Engineer: What surface does the binder cover on this target, the protein component of ribonuclease P from Bacteroidales?

Target sequence: MMEGLKKRTLRKGQRISGIKRIEHLFGHGKSFISYPLRVVYVIRSSRDDYPISVMVSVPKKKLKSAVARNRMKRLVREAFRQNSHLLDIDAFPHEQSLDIAFVYLKDELCDYATIQKAVLKALSEIARQMKGNKKC

Starting binder: NNEEEERFEALVDALLDELEDLADRLGPKYADIVAEVYELIEILGKYGGRNREIRRILIDEIDELFEQLEEEIEEEEEEEQ

Folding the sequences together gives this model.
């Protein structure tokens, strides 16, 4: 029913691959655990102004309360913001971008210190893997 | 295999999370279209893991509807300036 609305707006470059970008990340990304987070990441060919993009998922089947899910999302985003400098964007090959998803694995809240430690470990591992790719 | 199923389940969960976040920003004015997107994601979860053609069709439709919702948020934020 929404086919009558046109996609001829200026927002098309920023939104065109939002859902497909998420699908690509979970379908083709590398995955590891930094408990209580599952971490999925993928390097894309991109000319974005921001070479690192992040999403956070807190499944309803883990935390039933929307307030609790939103709190965990905020804690993970804040921990990412505090530690994103660990990813050296100047070391990225030209025209490449990094997408990261953090997926919450517990069925109860965690404090910020636990989340920060998990995010720090995750970003350090991604940074290490990106340096290792040049050997191959 | 189990890893591929786990990734697909994580994808479906991530889409539901994104819809919930978007719905919170939009408010009840768009409840009908949000409900439509929710139903499509549920169908994707039920059938899309075993059928790549159905997965593709549903992902394309969900993407289009998300795009429309994101456009509505941008227009409202511009008007509040």
């Amino acid at each position: 029913m929404m086919e009558g609305l046109k996609k001829r707006t200026l927002r098309k470059g920023q939104r065109i691959s939002g859902i497909k970008r998420i699908e690509h990340l979970f379908g083709h990304g590398k995955s590891f655990i930094s408990y209580p987070l599952r971490v999925v990441y993928v390097i894309r060919s991109s000319r974005d102004d921001y070479p690192i993009s992040v999403m956070v998922s807190v499944p309803k089947k883990k935390l039933k309360s929307a307030v609790a899910r939103n709190r965990m999302k905020r804690l993970v985003r804040e921990a990412f913001r505090q530690n994103s400098h660990l990813l050296d964007i100047d070391a990225f090959p030209h025209e490449q971008s990094l997408d990261i998803a953090f997926v919450y694995l517990k069925d109860e809240l965690c404090d910020y210190a636990t989340i920060q430690k998990a995010v720090l470990k995750a970003l350090s591992e991604i940074a290490r893997q990106m340096k290792g790719n040049k050997k191959c | 295999n189990n890893e591929e199923e786990e990734r697909f389940e994580a994808l479906v969960d991530a889409l539901l999370d994104e819809l919930e976040d978007l719905a919170d920003r939009l408010g009840p004015k768009y409840a009908d279209i949000v409900a439509e997107v929710y139903e499509l994601i549920e169908i994707l979860g039920k059938y899309g893991g075993r059928n790549r053609e159905i997965r593709r069709i549903l992902i394309d439709e969900i993407d289009e509807l998300f795009e429309q919702l994101e456009e509505e948020i941008e227009e409202e934020e511009e008007e509040e300036q």

Analyst: It covers a helix bearing the target's Ile19, Ile22 and Phe26, an adjoining strand around Ser57, and basic residues including Lys61, Arg69 and Lys73. The binder, an 81-residue miniprotein, meets them with its first and third helices. All structures and binding outcomes here are computed, not measured. Each round is compared with the template, the best design so far.

Engineer: The binder's Leu11, in its first helix, rests against the target's Ile22, Glu23 and Phe26. What does Leu11Asn do?

Analyst: It comes out far behind in the prediction, with no reliable bound pose. A small polar amide probably suits this largely hydrophobic patch poorly.

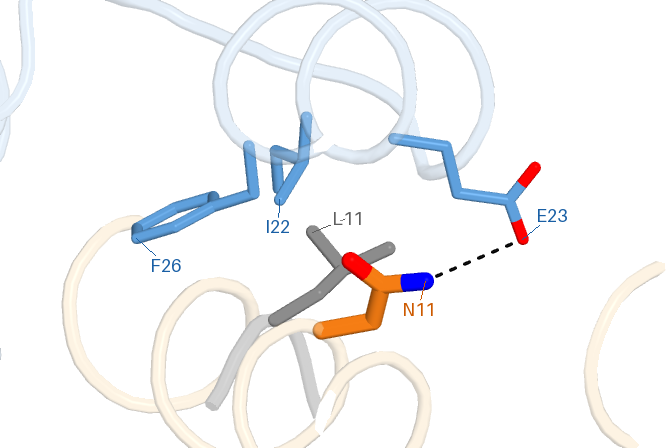
Leu11Asn beside the target's Ile22, Glu23 and Phe26, with the old side chain gray, the new orange and target residues blue. In every panel, a dashed line is a polar contact in that particular model; a bond that most other predictions lack is treated as absent in the text.

Engineer: And Asp17Gln? That first-helix aspartate hydrogen-bonds to the target's Ser57 and Val58 backbone and pairs with its Lys73.

Analyst: The prediction puts it far behind, and the binder's placement becomes uncertain. Glutamine may be too long to fit against the strand.

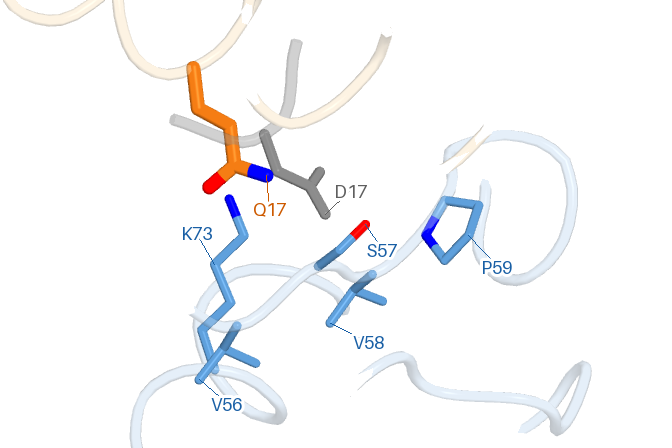
Asp17Gln near the target's Ser57, Val58 and Lys73.

Engineer: On the third helix, Phe66 touches the target's Ile19. How does Phe66Tyr fare?

Analyst: It comes out about level. Tyrosine keeps that contact while others shift nearby, so the hydroxyl seems tolerated. The template stays.

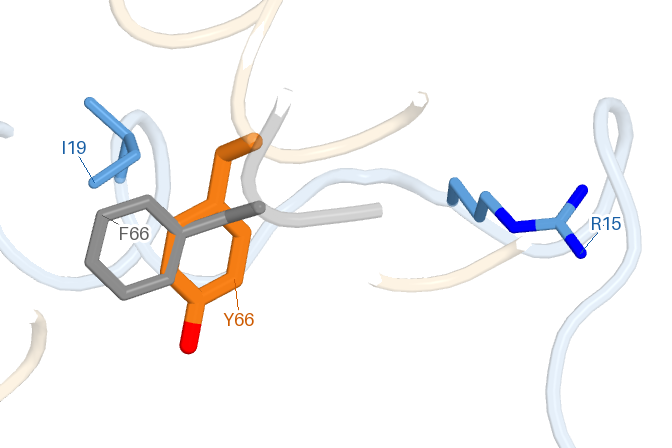
Phe66Tyr with the target's Arg15 and Ile19.

Engineer: What about Glu18Asp, where the binder's glutamate lies against the target's Ile22 and Met55?

Analyst: That falls far behind, without a dependable pose. The charge is unchanged, so the longer side chain probably matters for reaching those hydrophobic residues.

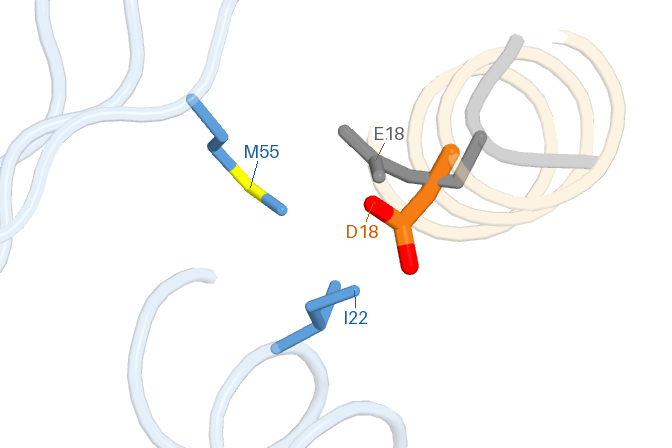
Glu18Asp near the target's Ile22 and Met55.

Engineer: Glu71, on the third helix, has no persistent target contact. What happens with Glu71Asp?

Analyst: The prediction is essentially unchanged. Aspartate makes no lasting contact either, which probably explains the indifference.

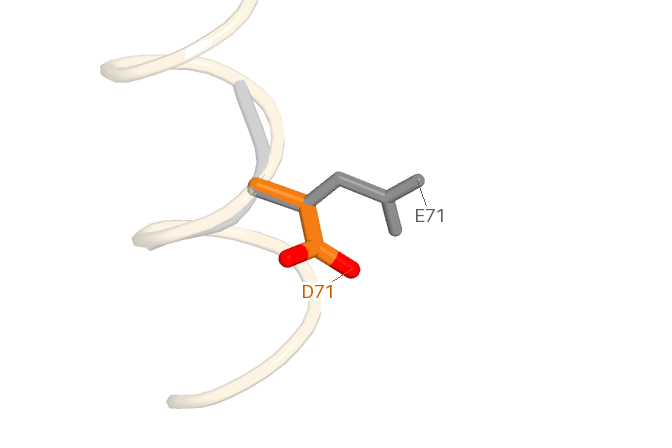
Glu71Asp, with the old binder overlaid on the new pose and no target residue close enough to draw.

Engineer: How about Leu11Val, at the binder's contact with the target's Ile22, Glu23 and Phe26?

Analyst: It lands far behind, and no trustworthy pose emerges. Valine is hydrophobic but shorter, and likely leaves the patch underfilled.

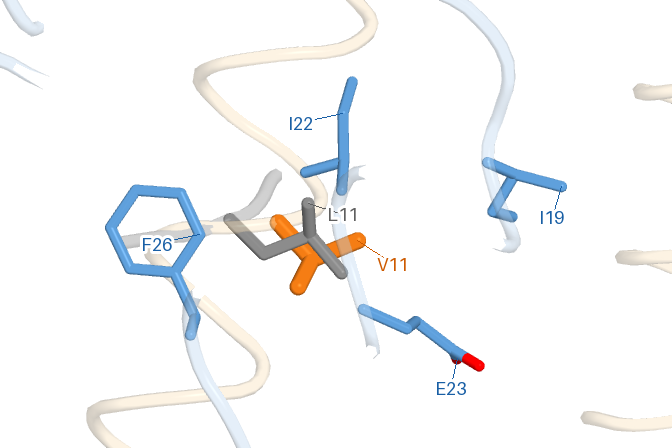
Leu11Val near the target's Ile19, Ile22, Glu23 and Phe26.

Engineer: And Leu11Ile, replacing the same leucine with a residue of equal size?

Analyst: This too comes out far behind, its pose unresolved. Shape apparently counts: isoleucine, like valine, branches next to the backbone, which changes its reach and suits a helix less well.

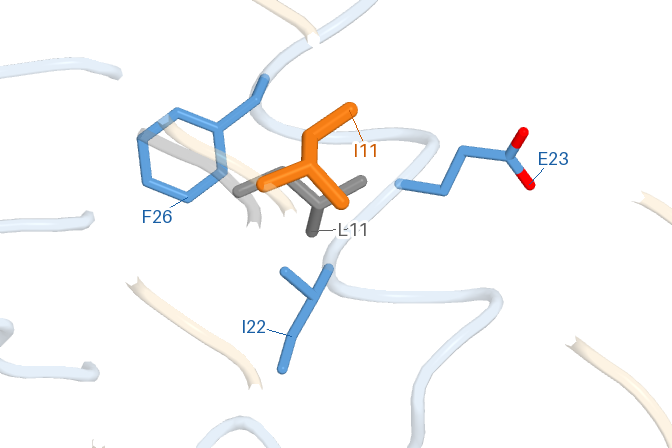
Leu11Ile beside the target's Ile22, Glu23 and Phe26.

Engineer: The binder's Asp13 touches the target's Pro59 and forms a salt bridge with its Lys61. What does Asp13Gly give?

Analyst: A design that trails the template and has no well-defined pose. Glycine removes the side chain behind those contacts and may also loosen the first helix.

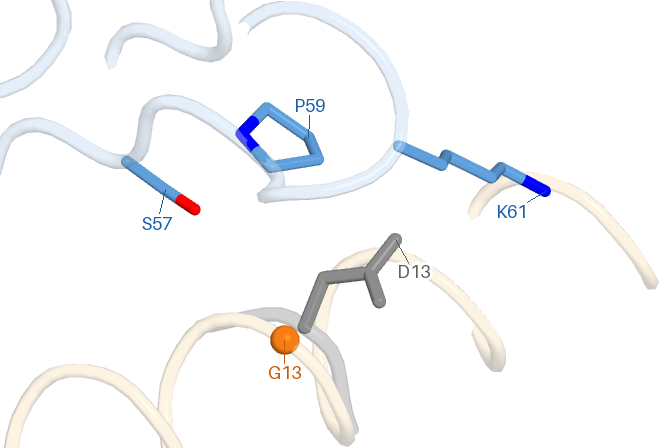
Asp13Gly near the target's Ser57, Pro59 and Lys61.

Engineer: What of Asp17Ser, changing the aspartate that meets the target's Ser57, Val58 and Lys73?

Analyst: It comes out far ahead in the prediction and becomes the template. Serine hydrogen-bonds to the target's Val56 and Val58 backbone and to Lys73, and still touches Ser57. The binder's Glu20 gains a salt bridge with Lys73 and its Asp21 touches that lysine, though its Glu6 loses the target's Arg38. The smaller residue probably lets the helix settle against the strand while neighboring acids take over the charge pairing.

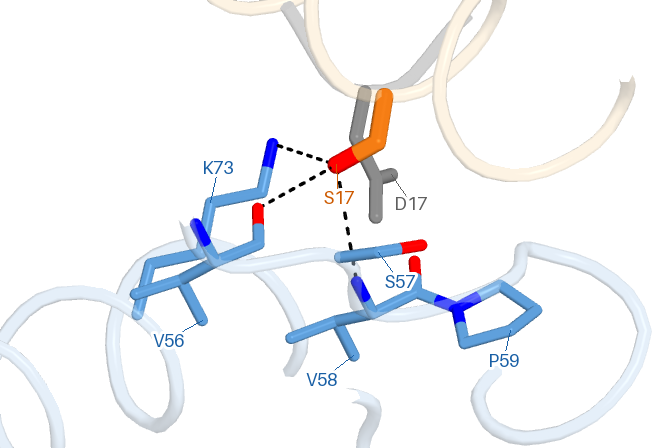
Asp17Ser with the target's Val56, Ser57, Val58 and Lys73.

Engineer: Early in the first helix, Arg7 hydrogen-bonds to the target's backbone at Phe26, Gly27 and Gly29. How does Arg7Ile compare?

Analyst: It comes out behind. Isoleucine touches the target's Phe26 and Arg38 but cannot donate those bonds, the likely cost. The binder's Glu6 regains Arg38, while its Asp13 loses Lys61 and its Ser17 loses some hydrogen bonding.

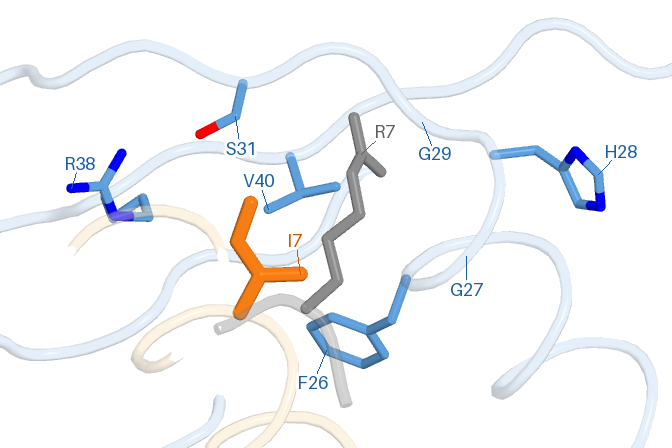
Arg7Ile near the target's Phe26, Gly27, Gly29 and Arg38.

Engineer: Asp63, on the third helix, touches the target's Ile19 and Lys20 and hydrogen-bonds to the Ile19 backbone. And Asp63Tyr?

Analyst: The prediction places it far behind. Tyrosine touches both residues but drops the hydrogen bond, and the binder's Asp60 loses its salt bridge with Lys20. A bulky neutral ring probably disturbs a spot that suits an acid.

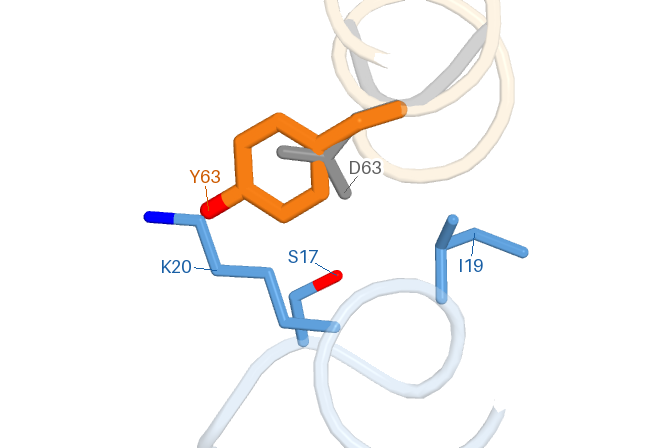
Asp63Tyr near the target's Ile19 and Lys20, with the old binder overlaid on the new pose.

Engineer: With Ser17 in the template, Leu11 still meets the target's Ile22, Glu23 and Phe26. What does Leu11Val do now?

Analyst: Again it finishes far behind. This time there is a pose: valine touches Glu23 and Phe26 but misses Ile22, and the binder's Arg7 loses its bonds to Phe26 and Gly29. That supports the idea that valine is too short.

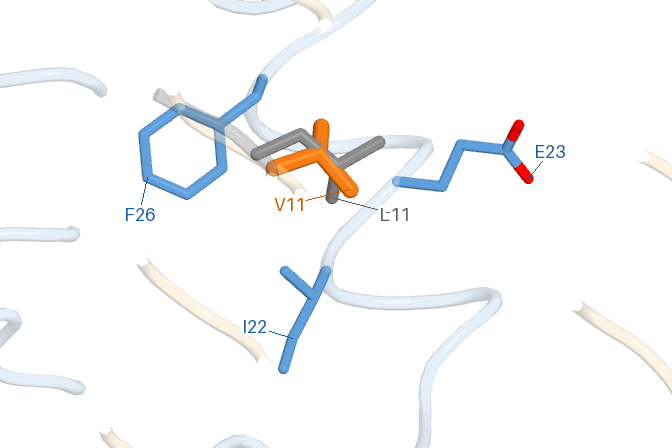
Leu11Val beside the target's Ile22, Glu23 and Phe26.

Engineer: And Leu11Phe, against those same target residues?

Analyst: It comes out ahead, so the template now carries Phe11 along with Ser17. The contact partners are unchanged and do not explain the gain by themselves, but the larger ring plausibly fills the patch better.

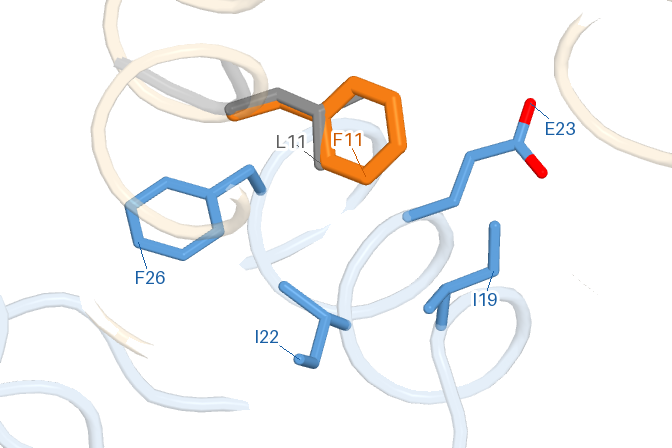
Leu11Phe with the target's Ile19, Ile22, Glu23 and Phe26.

Engineer: The binder's Glu20 forms salt bridges with the target's Arg69 and Lys73. What follows from Glu20Arg?

Analyst: The design drops far behind. Arginine hydrogen-bonds to the target's Val58 backbone, but gives up the salt bridges and sits close to Arg69. Repulsion in this basic region is the likely problem.

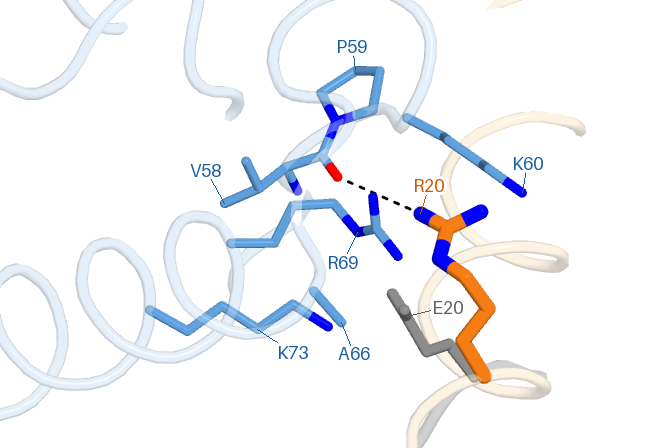
Glu20Arg near the target's Val58, Arg69 and Lys73.

Engineer: The binder's Ser17 bonds to the target's Val56, Val58 and Lys73. What if Ser17Asp restores the starting residue alongside Phe11?

Analyst: That comes out far behind in the prediction. Aspartate pairs with Lys73 and bonds to Ser57 and Val58, but the Val56 bond goes, as does the binder's Glu20 bridge to Lys73. Serine's small size seems to matter more here than charge.

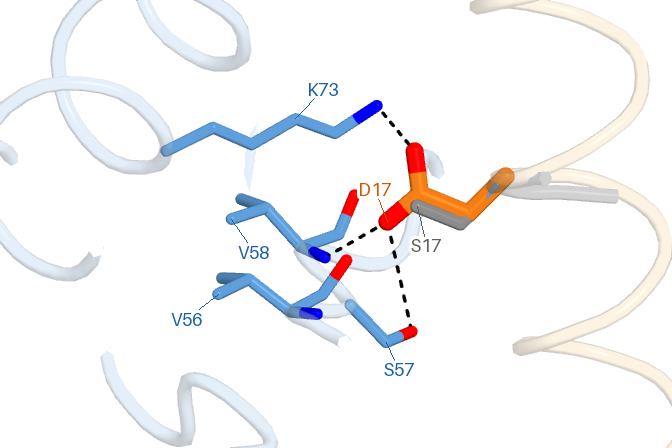
Ser17Asp with the target's Val56, Ser57, Val58 and Lys73.

Engineer: In this template, Asp63 lies against the target's Ile19 and Lys20. How does Asp63Glu do?

Analyst: It roughly ties, so Asp63 stays. Glutamate keeps both contacts and adds a salt bridge with Lys20, without evident benefit. Either acid seems acceptable.

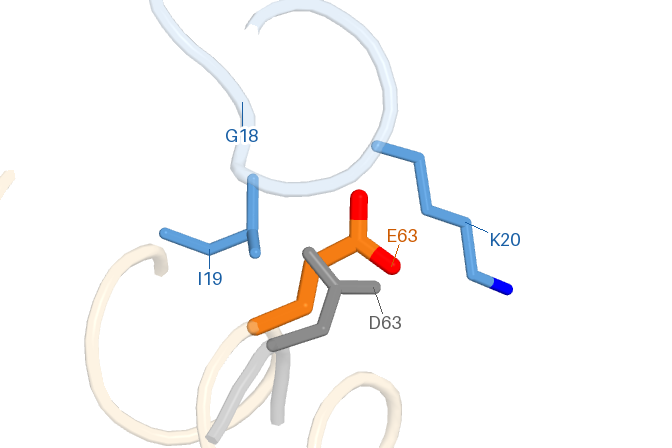
Asp63Glu near the target's Gly18, Ile19 and Lys20.

Engineer: What about Phe11Tyr, on the ring that meets the target's Ile22, Glu23 and Phe26?

Analyst: It comes out behind. Tyrosine keeps those contacts and adds a hydrogen bond to the target's Ile19 backbone. That bond may not repay the cost of taking a hydroxyl out of water.

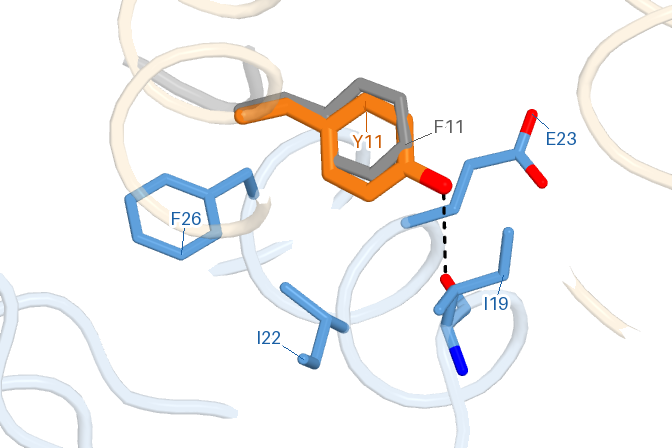
Phe11Tyr with the target's Ile19, Ile22, Glu23 and Phe26.

Engineer: The first helix's Asp24 only grazes the target's Asn70. What does Asp24Glu change?

Analyst: Little in the predicted outcome, so the template stands. Glutamate reaches Asn70 with a hydrogen bond, but such a peripheral bond probably competes with water.

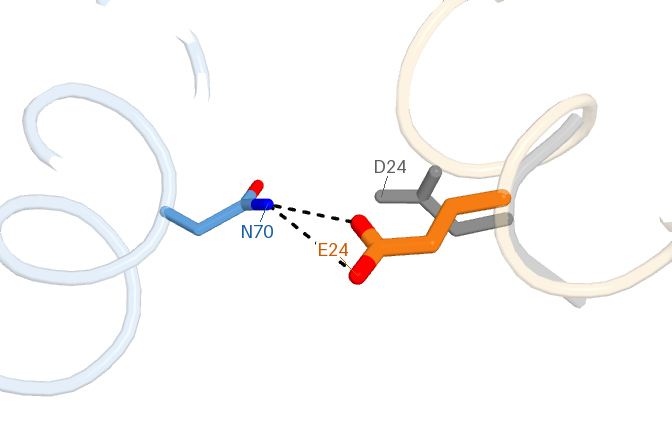
Asp24Glu beside the target's Asn70.

Engineer: Arg7 rests on the target's Gly27 and bonds to its backbone at Phe26, Gly27 and Gly29. And Arg7Tyr?

Analyst: The prediction has it behind. Tyrosine lies against Phe26 and Gly27 without those hydrogen bonds. As with isoleucine, packing seems a poor substitute.

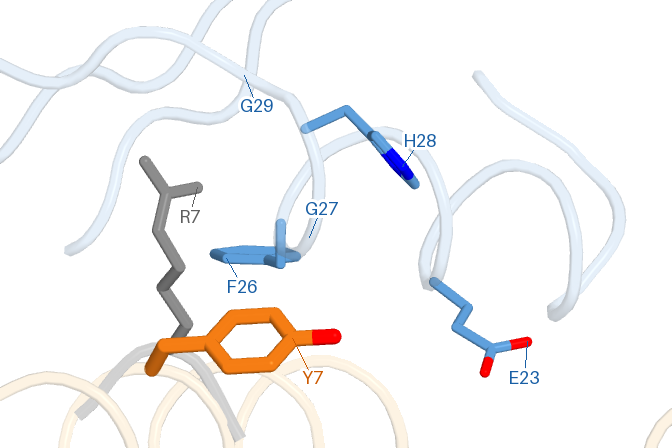
Arg7Tyr near the target's Phe26, Gly27 and Gly29.

Engineer: Which design is best overall?

Analyst: The one carrying the mutations Asp17Ser and Leu11Phe. It comes out far ahead of the start, with a confidently predicted interface.

Final binder: NNEEEERFEAFVDALLSELEDLADRLGPKYADIVAEVYELIEILGKYGGRNREIRRILIDEIDELFEQLEEEIEEEEEEEQ

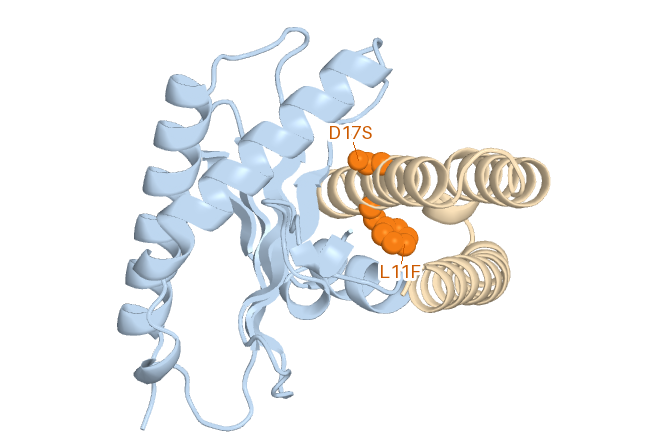
The final complex, with the target pale blue, the binder pale orange and side chains differing from the start as orange spheres.

Engineer: So what does this target want from a binder?

Analyst: The predictions favor a first helix with a large nonpolar side chain at position 11, phenylalanine doing best against the target's Ile22 and Phe26, and a small serine at 17 bonding to its strand. They favor arginine at binder position 7 for backbone hydrogen bonds, glutamate's length at 18, and acids at 13 and 20 facing the target's Lys61, Arg69 and Lys73. On the third helix, either acid serves at 63 and either phenylalanine or tyrosine at 66, beside the target's Ile19. They disfavor polar or beta-branched residues at 11, larger residues at 17, glycine at 13, positive charge at 20 and a bulky ring at 63.